# A minibinder on the strands of a DUF3617 protein

The surface we were looking at was a stretch of β-strands, flanked by loops, on a DUF3617 domain-containing protein from Pseudorhodoplanes sp. Methionine, leucine and isoleucine side chains lay among polar and charged ones, and a helical binder of 75 residues covered them, mainly with its second and third helices.

The target sequence: MRSVLRFSLVLLPLIAAYPASAQSLEAGRWRVMTTTLSEAHKPPMVATRCLTAEDVADLGKTFGPQSTTENLECRRTEFSQNSEGMTWRLQCRGQIDVDVSAEFIFSSPVRYSALVKTRATMLDRIVQDNMVSISAERIGECRPD

The starting binder: MTKEELVKKLASYALENASSLSEEEKEVFAEILKRLLEEKYSEEELKGYMDFFKIVAKKGKREEIEKIFEELLKQ

Backbone model:
């Protein structure tokens, strides 16, 4: 009789298979269009970018703030990431002060968009103030070269 | 639907979120609406404007915004 109770207890784990819900972009060759919204008549710029499997494995690293500065100390002051998108803010101080904010929408595995705002200040004077939208679409495989 | 009606719908979706917009975002929003009405844009610029609206509008309106921009391309 005690053996039957042990079998019943073993049959009670209700761990449902939970599908992994993760942001995913496909690796490959991407067409990236940048539109400068803060300047009315500037034509959009188009480029291609290869996203590797490593790049798409960590979207927070790949699309997150990059801290590459001579004489600047940068701090990420905001970060949020979920299955639909990502937002962050970076504040840097030094020879110039830079404030960058970004919001990404990962619309599908083959499309993303972003809004990026940059303000740079030198000696309390704004030297750059920029707002751009990014529209990106996967167009194929990366070239082997 | 007329271009003016499409633009008014875009404006309503962004204005529902207006208290969350920076002054710079409001200025860009107003300028884009003006360009849409005056037809001063390329097809590529229109896609950039669409993505701006999808980000600044009240959440849940992104699909409707895409449909409006598809209609604008047909005109």
């Amino acid at each position: 009789m005690r053996s039957v109770l042990r079998f019943s207890l073993v049959l009670l784990p209700l761990i449902a298979a939970y599908p992994a819900s993760a942001q995913s972009l496909e690796a490959g060759r991407w067409r990236v269009m940048t539109t400068t919204l803060s300047e009315a008549h500037k034509p959009p710029m188009v480029a291609t970018r290869c996203l590797t499997a490593e790049d798409v494995a960590d979207l927070g690293k790949t699309f997150g703030p990059q801290s590459t500065t001579e004489n600047l100390e940068c701090r990420r002051t905001e970060f949020s990431q979920n299955s639909e998108g990502m937002t962050w803010r970076l504040q840097c101080r030094g020879q110039i002060d830079v404030d960058v904010s970004a919001e990404f929408i990962f619309s599908s595995p083959v499309r993303y968009s972003a809004l990026v705002k940059t303000r740079a200040t030198m000696l309390d004077r704004i030297v750059q103030d920029n707002m751009v939208s990014i529209s990106a679409e996967r167009i194929g495989e990366c070239r082997p070269d | 639907m007329t271009k003016e009606e499409l633009v008014k719908k875009l404006a309503s979706y962004a204005l529902e979120n207006a208290s969350s917009l920076s002054e710079e975002e409001k200025e860009v929003f107003a300028e884009i609406l003006k360009r849409l009405l005056e037809e001063k844009y390329s097809e590529e610029e229109l896609k950039g404007y669409m993505d701006f609206f999808k980000i600044v509008a009240k959440k849940g309106k992104r699909e409707e915004i895409e449909k409006i921009f598809e209609e604008l391309l047909k005109q």

Every structure and every effect on binding was computed, and none was measured. In each round, a script made replacements in the parent, meaning the best design up to that point.

## Helix 3 across the strands

Round 1 asked how the target would take to K47F, and the prediction was a looser partner. The binder's K47 had lain against target M33 and S135 and formed a salt bridge with E137. Phenylalanine only grazed M33, R111 and S135. It removed a positive charge from the vicinity of target R31, but apparently that did not make up for the lost contacts.

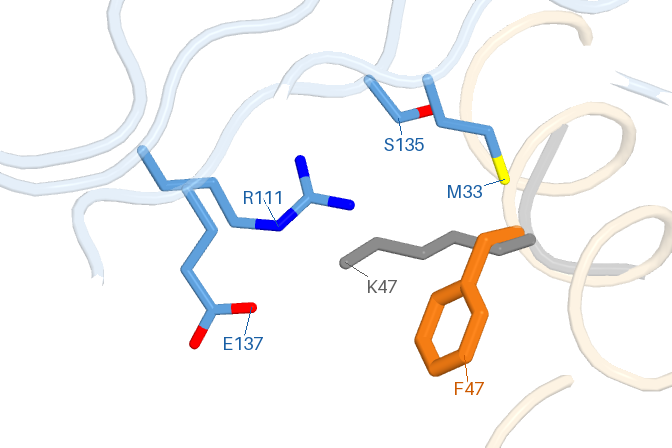
Binder K47F near target M33, R111, S135 and E137, with the old side chain in gray, the new one in orange and target residues in blue. Only one of the repeated predictions is pictured each time, with dashes for its possible hydrogen bonds; the text follows the consensus of the predictions, so the two can differ.

In round 2, the pair E45P and G48N fell far behind the parent in predicted binding. Binder E45 had rested on target P44, and the backbone of G48 had hydrogen-bonded to target S133. The variant could not be placed reliably, so there were no new contacts to inspect. Proline can disturb a helix, and asparagine needs more room than glycine; either might have been responsible.

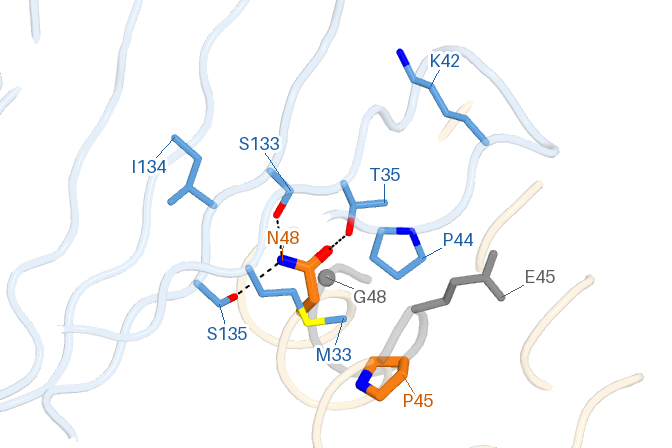
Binder E45P and G48N with target M33, T35, K42, P44 and S133 to S135.

The round 3 variant, R35K with G48I, showed greatly reduced binding in the model. Binder R35 had hydrogen-bonded to the backbone of target A40, whereas lysine just brushed A40 and H41. Isoleucine touched target M33, T35 and P44, but the backbone bond to S133 disappeared. So did binder E24's salt bridge to target R119 and binder Y49's contact with target L37. Perhaps the branched side chain had propped the helix away, although the two replacements could not be separated.

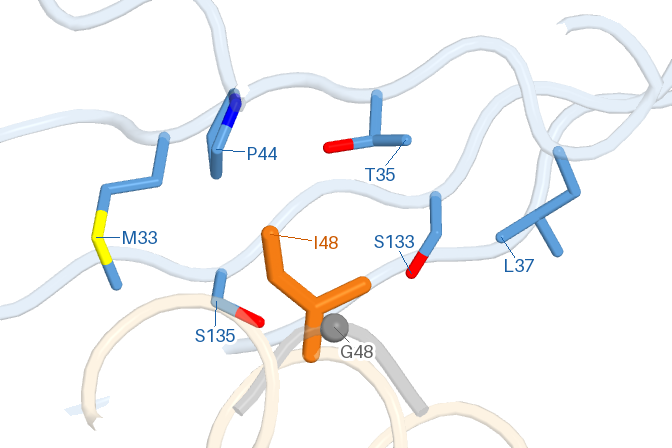
Binder G48I among target M33, T35, L37, P44, S133 and S135.

Round 4 modeled G48S alone, and it appeared to impair binding. Serine met target T35, and binder E44 gained a salt bridge with target R31, yet the backbone bond to S133 was again missing. This isolated change suggested that glycine, having no side chain, let the helix come close enough to make that bond.

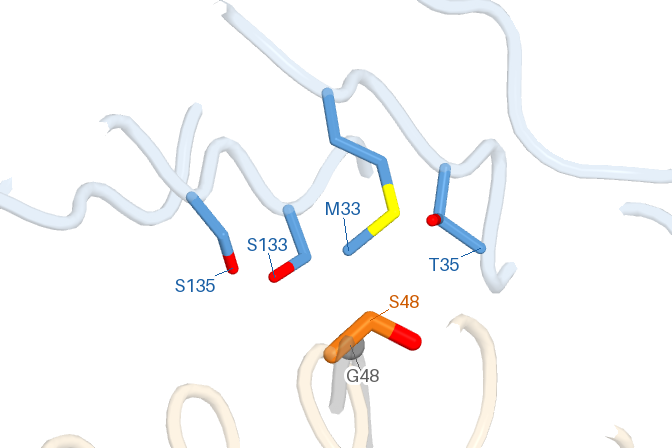
Binder G48S beside target M33, T35, S133 and S135.

When E24S and I55N entered the parent in round 5, predicted binding weakened sharply. Binder E24 had paired with target R119, while also lying near the like-charged D129. I55 had nestled against target E103, I105, A114 and L115. No dependable arrangement of the complex emerged. Putting an amide in that largely greasy patch was a plausible cause, but a salt bridge had been given up too.

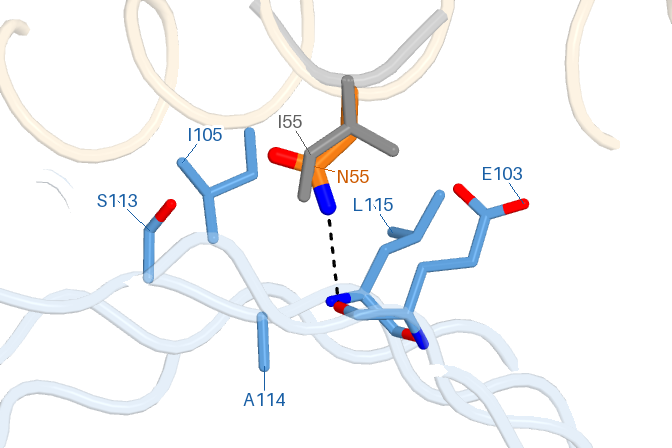
Binder I55N with target E103, I105, S113, A114 and L115.

## The binder's own fold and helix 2

Following V56I and I68V in round 6, the binder was predicted to hold the target more strongly, and this became the parent. Binder position 56 only skimmed target L115 with either side chain, and position 68, in helix 4, made no lasting target contact. Binder K47 no longer sat close to target R31. The contacts explained little here, though the helices may have settled together differently.

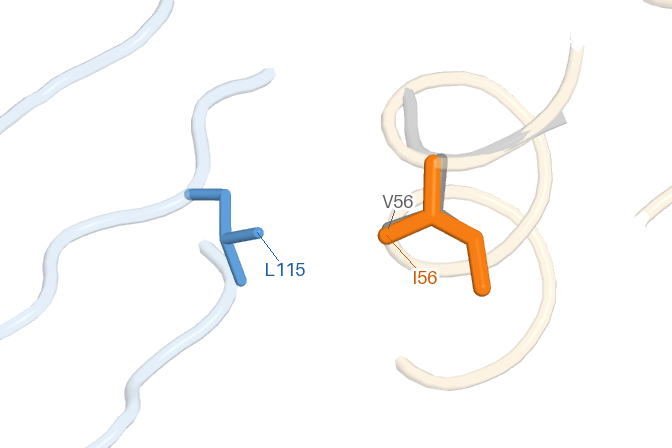
Binder V56I next to target L115.

Given E24F and G48A in round 7, the target was expected to find an essentially unchanged partner, so the parent stayed. Phenylalanine traded the salt bridge to target R119 for contact with S38, D129, N130 and M131, and binder I32 reached target L37. Alanine touched target T35 but lost the backbone bond to S133. A gain may have offset a loss, or both replacements may have been mild.

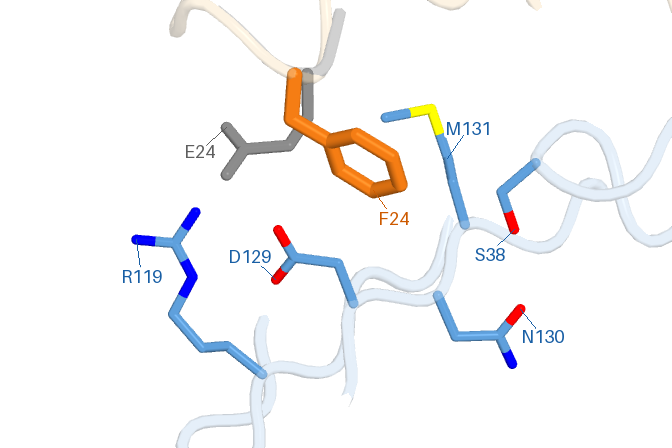
Binder E24F with target S38, R119, D129, N130 and M131.

Round 8 combined E25D with G48A, and its computed binding trailed the parent's. The shorter aspartate kept binder E25's salt bridge to target K117 but no longer reached M131, and binder E24 lost its pairing with target R119. Alanine again exchanged the S133 bond for contact with T35. Since the previous round had accommodated alanine, we could not simply blame position 48.

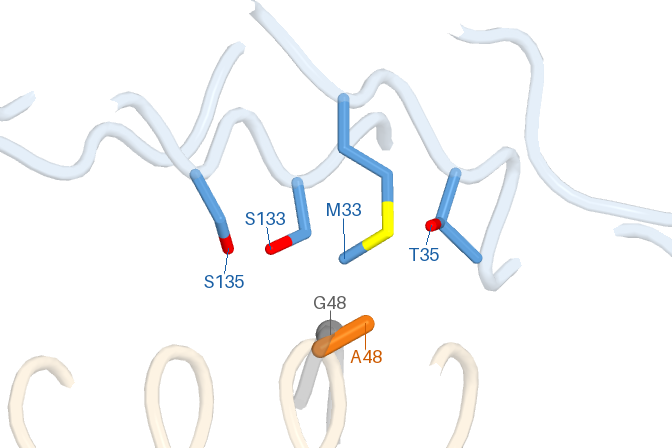
Binder G48A beside target M33, T35, S133 and S135.

## Along helix 3 and out to the target's loop

The round 9 variant, E44H with K54L, showed a large drop in predicted binding. Histidine kept binder E44's contact with target M33 and added target P44. Leucine removed K54's charge from near target R111 but scarcely reached I105, R111 or S113. Elsewhere, binder D51 gained a hydrogen bond to target S113, and binder K59 met target E84. These seemingly helpful changes left the drop unexplained.

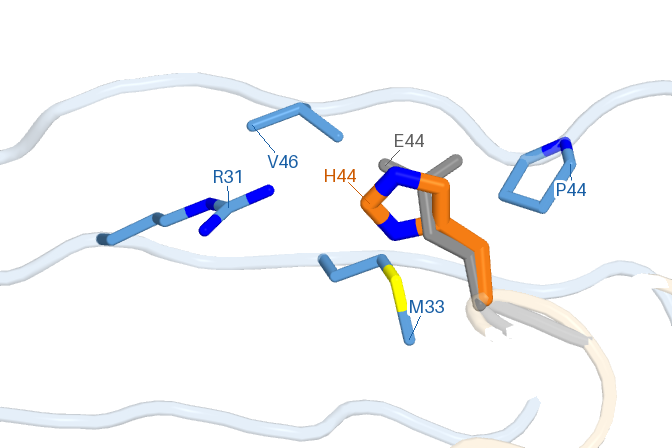
Binder E44H near target R31, M33, P44 and V46.

Round 10 modeled E44S with Y49H, which appeared to impair binding severely. The binder's E44 had leaned on target M33, and its Y49 on target L37; the smaller replacements made only glancing contacts. Binder K47 was also back near target R31. Losing the tyrosine's broad ring against a leucine could have been costly, but that replacement was never tried alone.

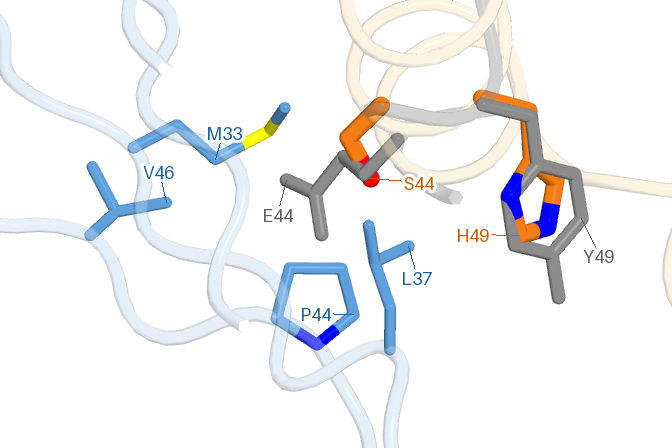
Binder E44S and Y49H with target M33, L37, P44 and V46.

When E45Q was introduced in round 11, predicted binding improved, giving us a new parent. Glutamine preserved the contact with target P44 and added hydrogen bonds to the backbone of target A40 and K42. The chemistry offered a likely reason: an amide can donate hydrogen bonds to a loop's exposed carbonyls, which a charged glutamate cannot do.

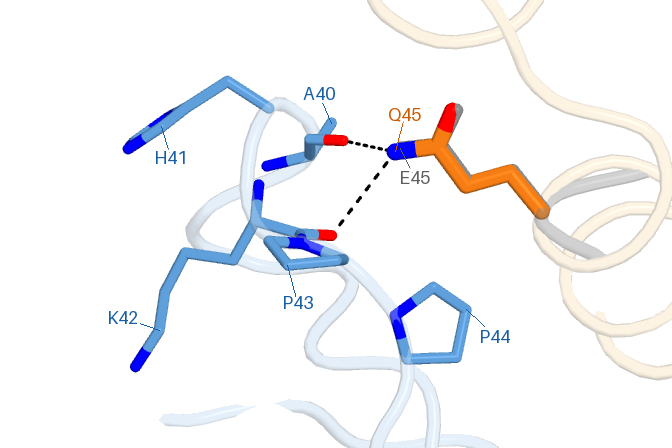
Binder E45Q along the target loop of A40, H41, K42, P43 and P44.

Following I55R in round 12, the binder was expected to bind far more weakly. The isoleucine's fit against target E103, I105, A114 and L115 gave way to a complex with no trustworthy placement. Even with E103 nearby, a long, charged side chain seemed ill suited to this patch. Together with the earlier asparagine variant, that pointed to a need for hydrophobic packing.

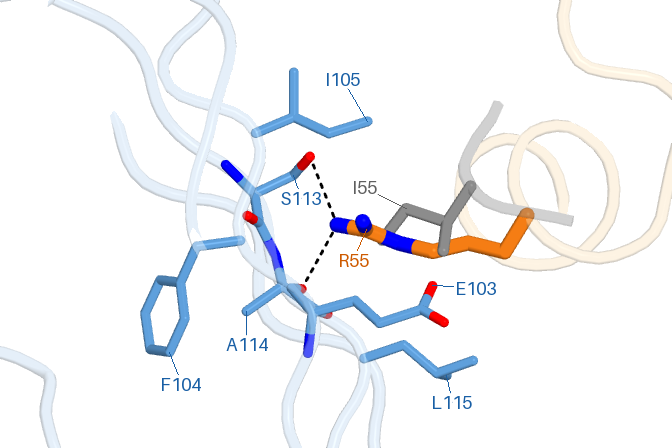
Binder I55R with target E103, F104, I105, S113, A114 and L115.

With R35M in round 13, the target was predicted to find a looser partner. In this parent, the binder's arginine simply rested against target A40, without its original hydrogen bond, and methionine did the same. The contacts therefore did not account for the loss, although arginine's reach and polar tip may have suited the loop better.

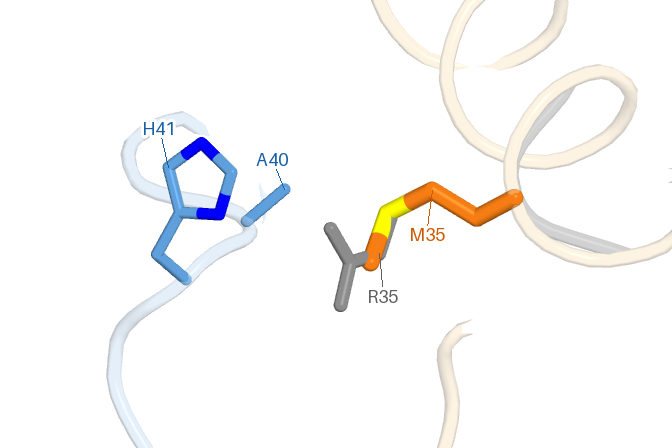
Binder R35M beside target A40 and H41.

## The periphery and the charged edges

In round 14, S20K with E39G roughly matched the parent in predicted binding and was not carried forward. Binder position 20 lay in helix 1 and position 39 in a loop. Neither had a persistent target contact before or after, which fitted the lack of effect.

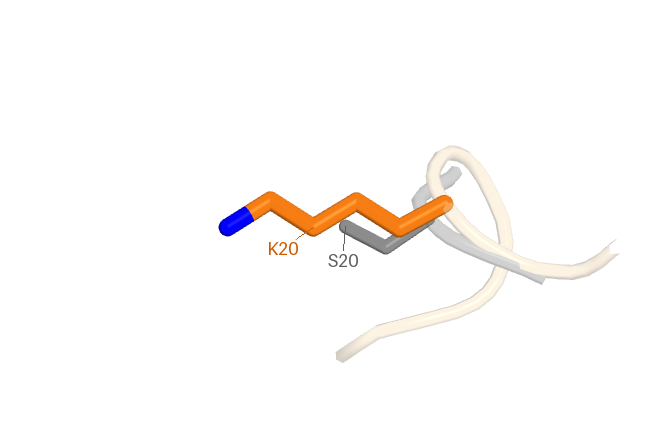
Binder S20K, with no target residue close enough to be drawn.

The round 15 variant, E25K with F29A, showed improved binding in the model and took over as parent. Binder E25 had paired with target K117 and touched M131; lysine formed a salt bridge with target E103 instead. Binder position 29 had no regular target contact as either residue. Meanwhile, binder R35 gained a hydrogen bond to the backbone of target L37, and binder E24 lost its bridge to R119. The new charge pair may have helped, as may a shift of helix 2 after the large ring was removed.

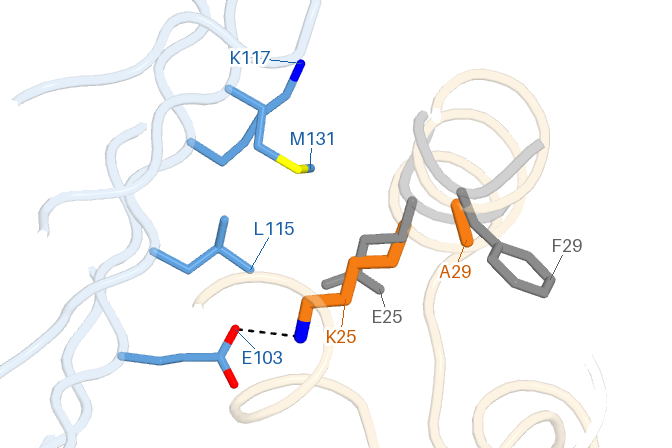
Binder E25K and F29A with target E103, L115, K117 and M131.

Round 16 modeled E44I with Q45V, which appeared to leave binding about where it was, and the parent was retained. Isoleucine added target M33 to the contact that binder E44 now made with target P44. Valine still touched P44 but lost glutamine's hydrogen bond to the A40 backbone. Extra nonpolar contact may have compensated for that bond.

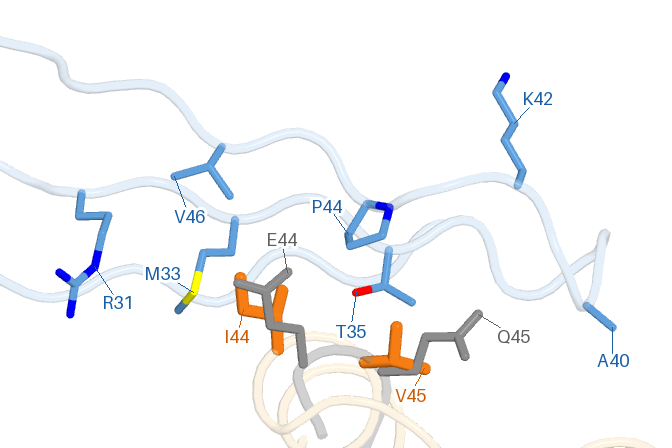
Binder E44I and Q45V with target R31, M33, T35, A40, K42, P44 and V46.

When K47H was introduced in round 17, predicted binding was essentially unchanged, and the parent stood. Histidine lost the salt bridge to target E137 and only lightly met M33 and S135. That qualified our reading of round 1: the bridge was apparently dispensable, at least in this parent, and phenylalanine may also have suffered from being bulky and nonpolar among charged neighbors.

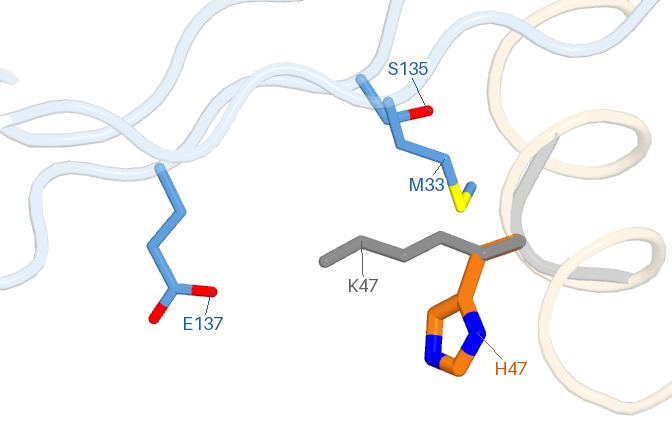
Binder K47H near target M33, S135 and E137.

## What this surface wanted

The best design came from round 15 and carried E25K, F29A, E45Q, V56I and I68V. Its predicted binding was far better than that of the starting binder, and its interface was modeled with confidence.

The final sequence: MTKEELVKKLASYALENASSLSEEKKEVAAEILKRLLEEKYSEEQLKGYMDFFKIIAKKGKREEIEKVFEELLKQ

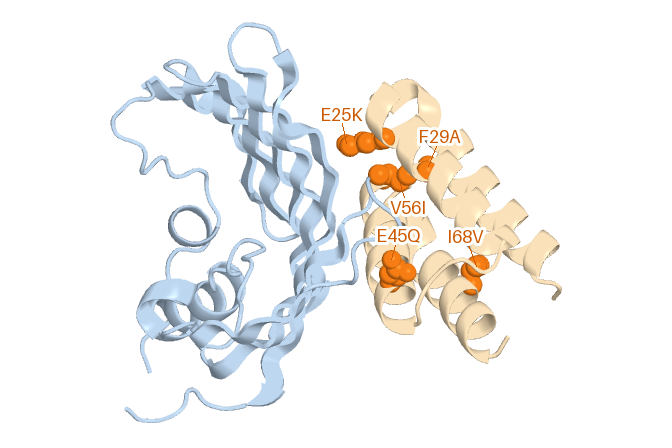
The whole final complex, with the target in pale blue, the binder in pale orange and side chains that differ from the start as orange spheres.

The predictions favored a hydrophobic center, with binder I55 against target I105, A114 and L115. Binder V28, Y49 and F52 covered target L37, L115 and M131 between them, although V28 and F52 were never varied. Glycine at binder position 48 preserved the backbone bond to target S133, and the unvaried D51 hydrogen-bonded to target S135.

Around that center, the predictions favored polar side chains that could reach a partner: glutamine at binder position 45 and arginine at 35 for the loop backbone, and, as part of a paired change, lysine at 25 facing target E103. Binder K59 also paired with target E84. Position 47 accepted lysine or histidine, while 24 and 44 tolerated hydrophobic residues in particular combinations.

The predictions argued against polar or charged residues at binder position 55, anything larger than alanine at 48, phenylalanine at 47 and methionine at 35. Less certainly, because they came paired with other replacements, they also discouraged proline at 45, histidine at 49 and leucine at 54.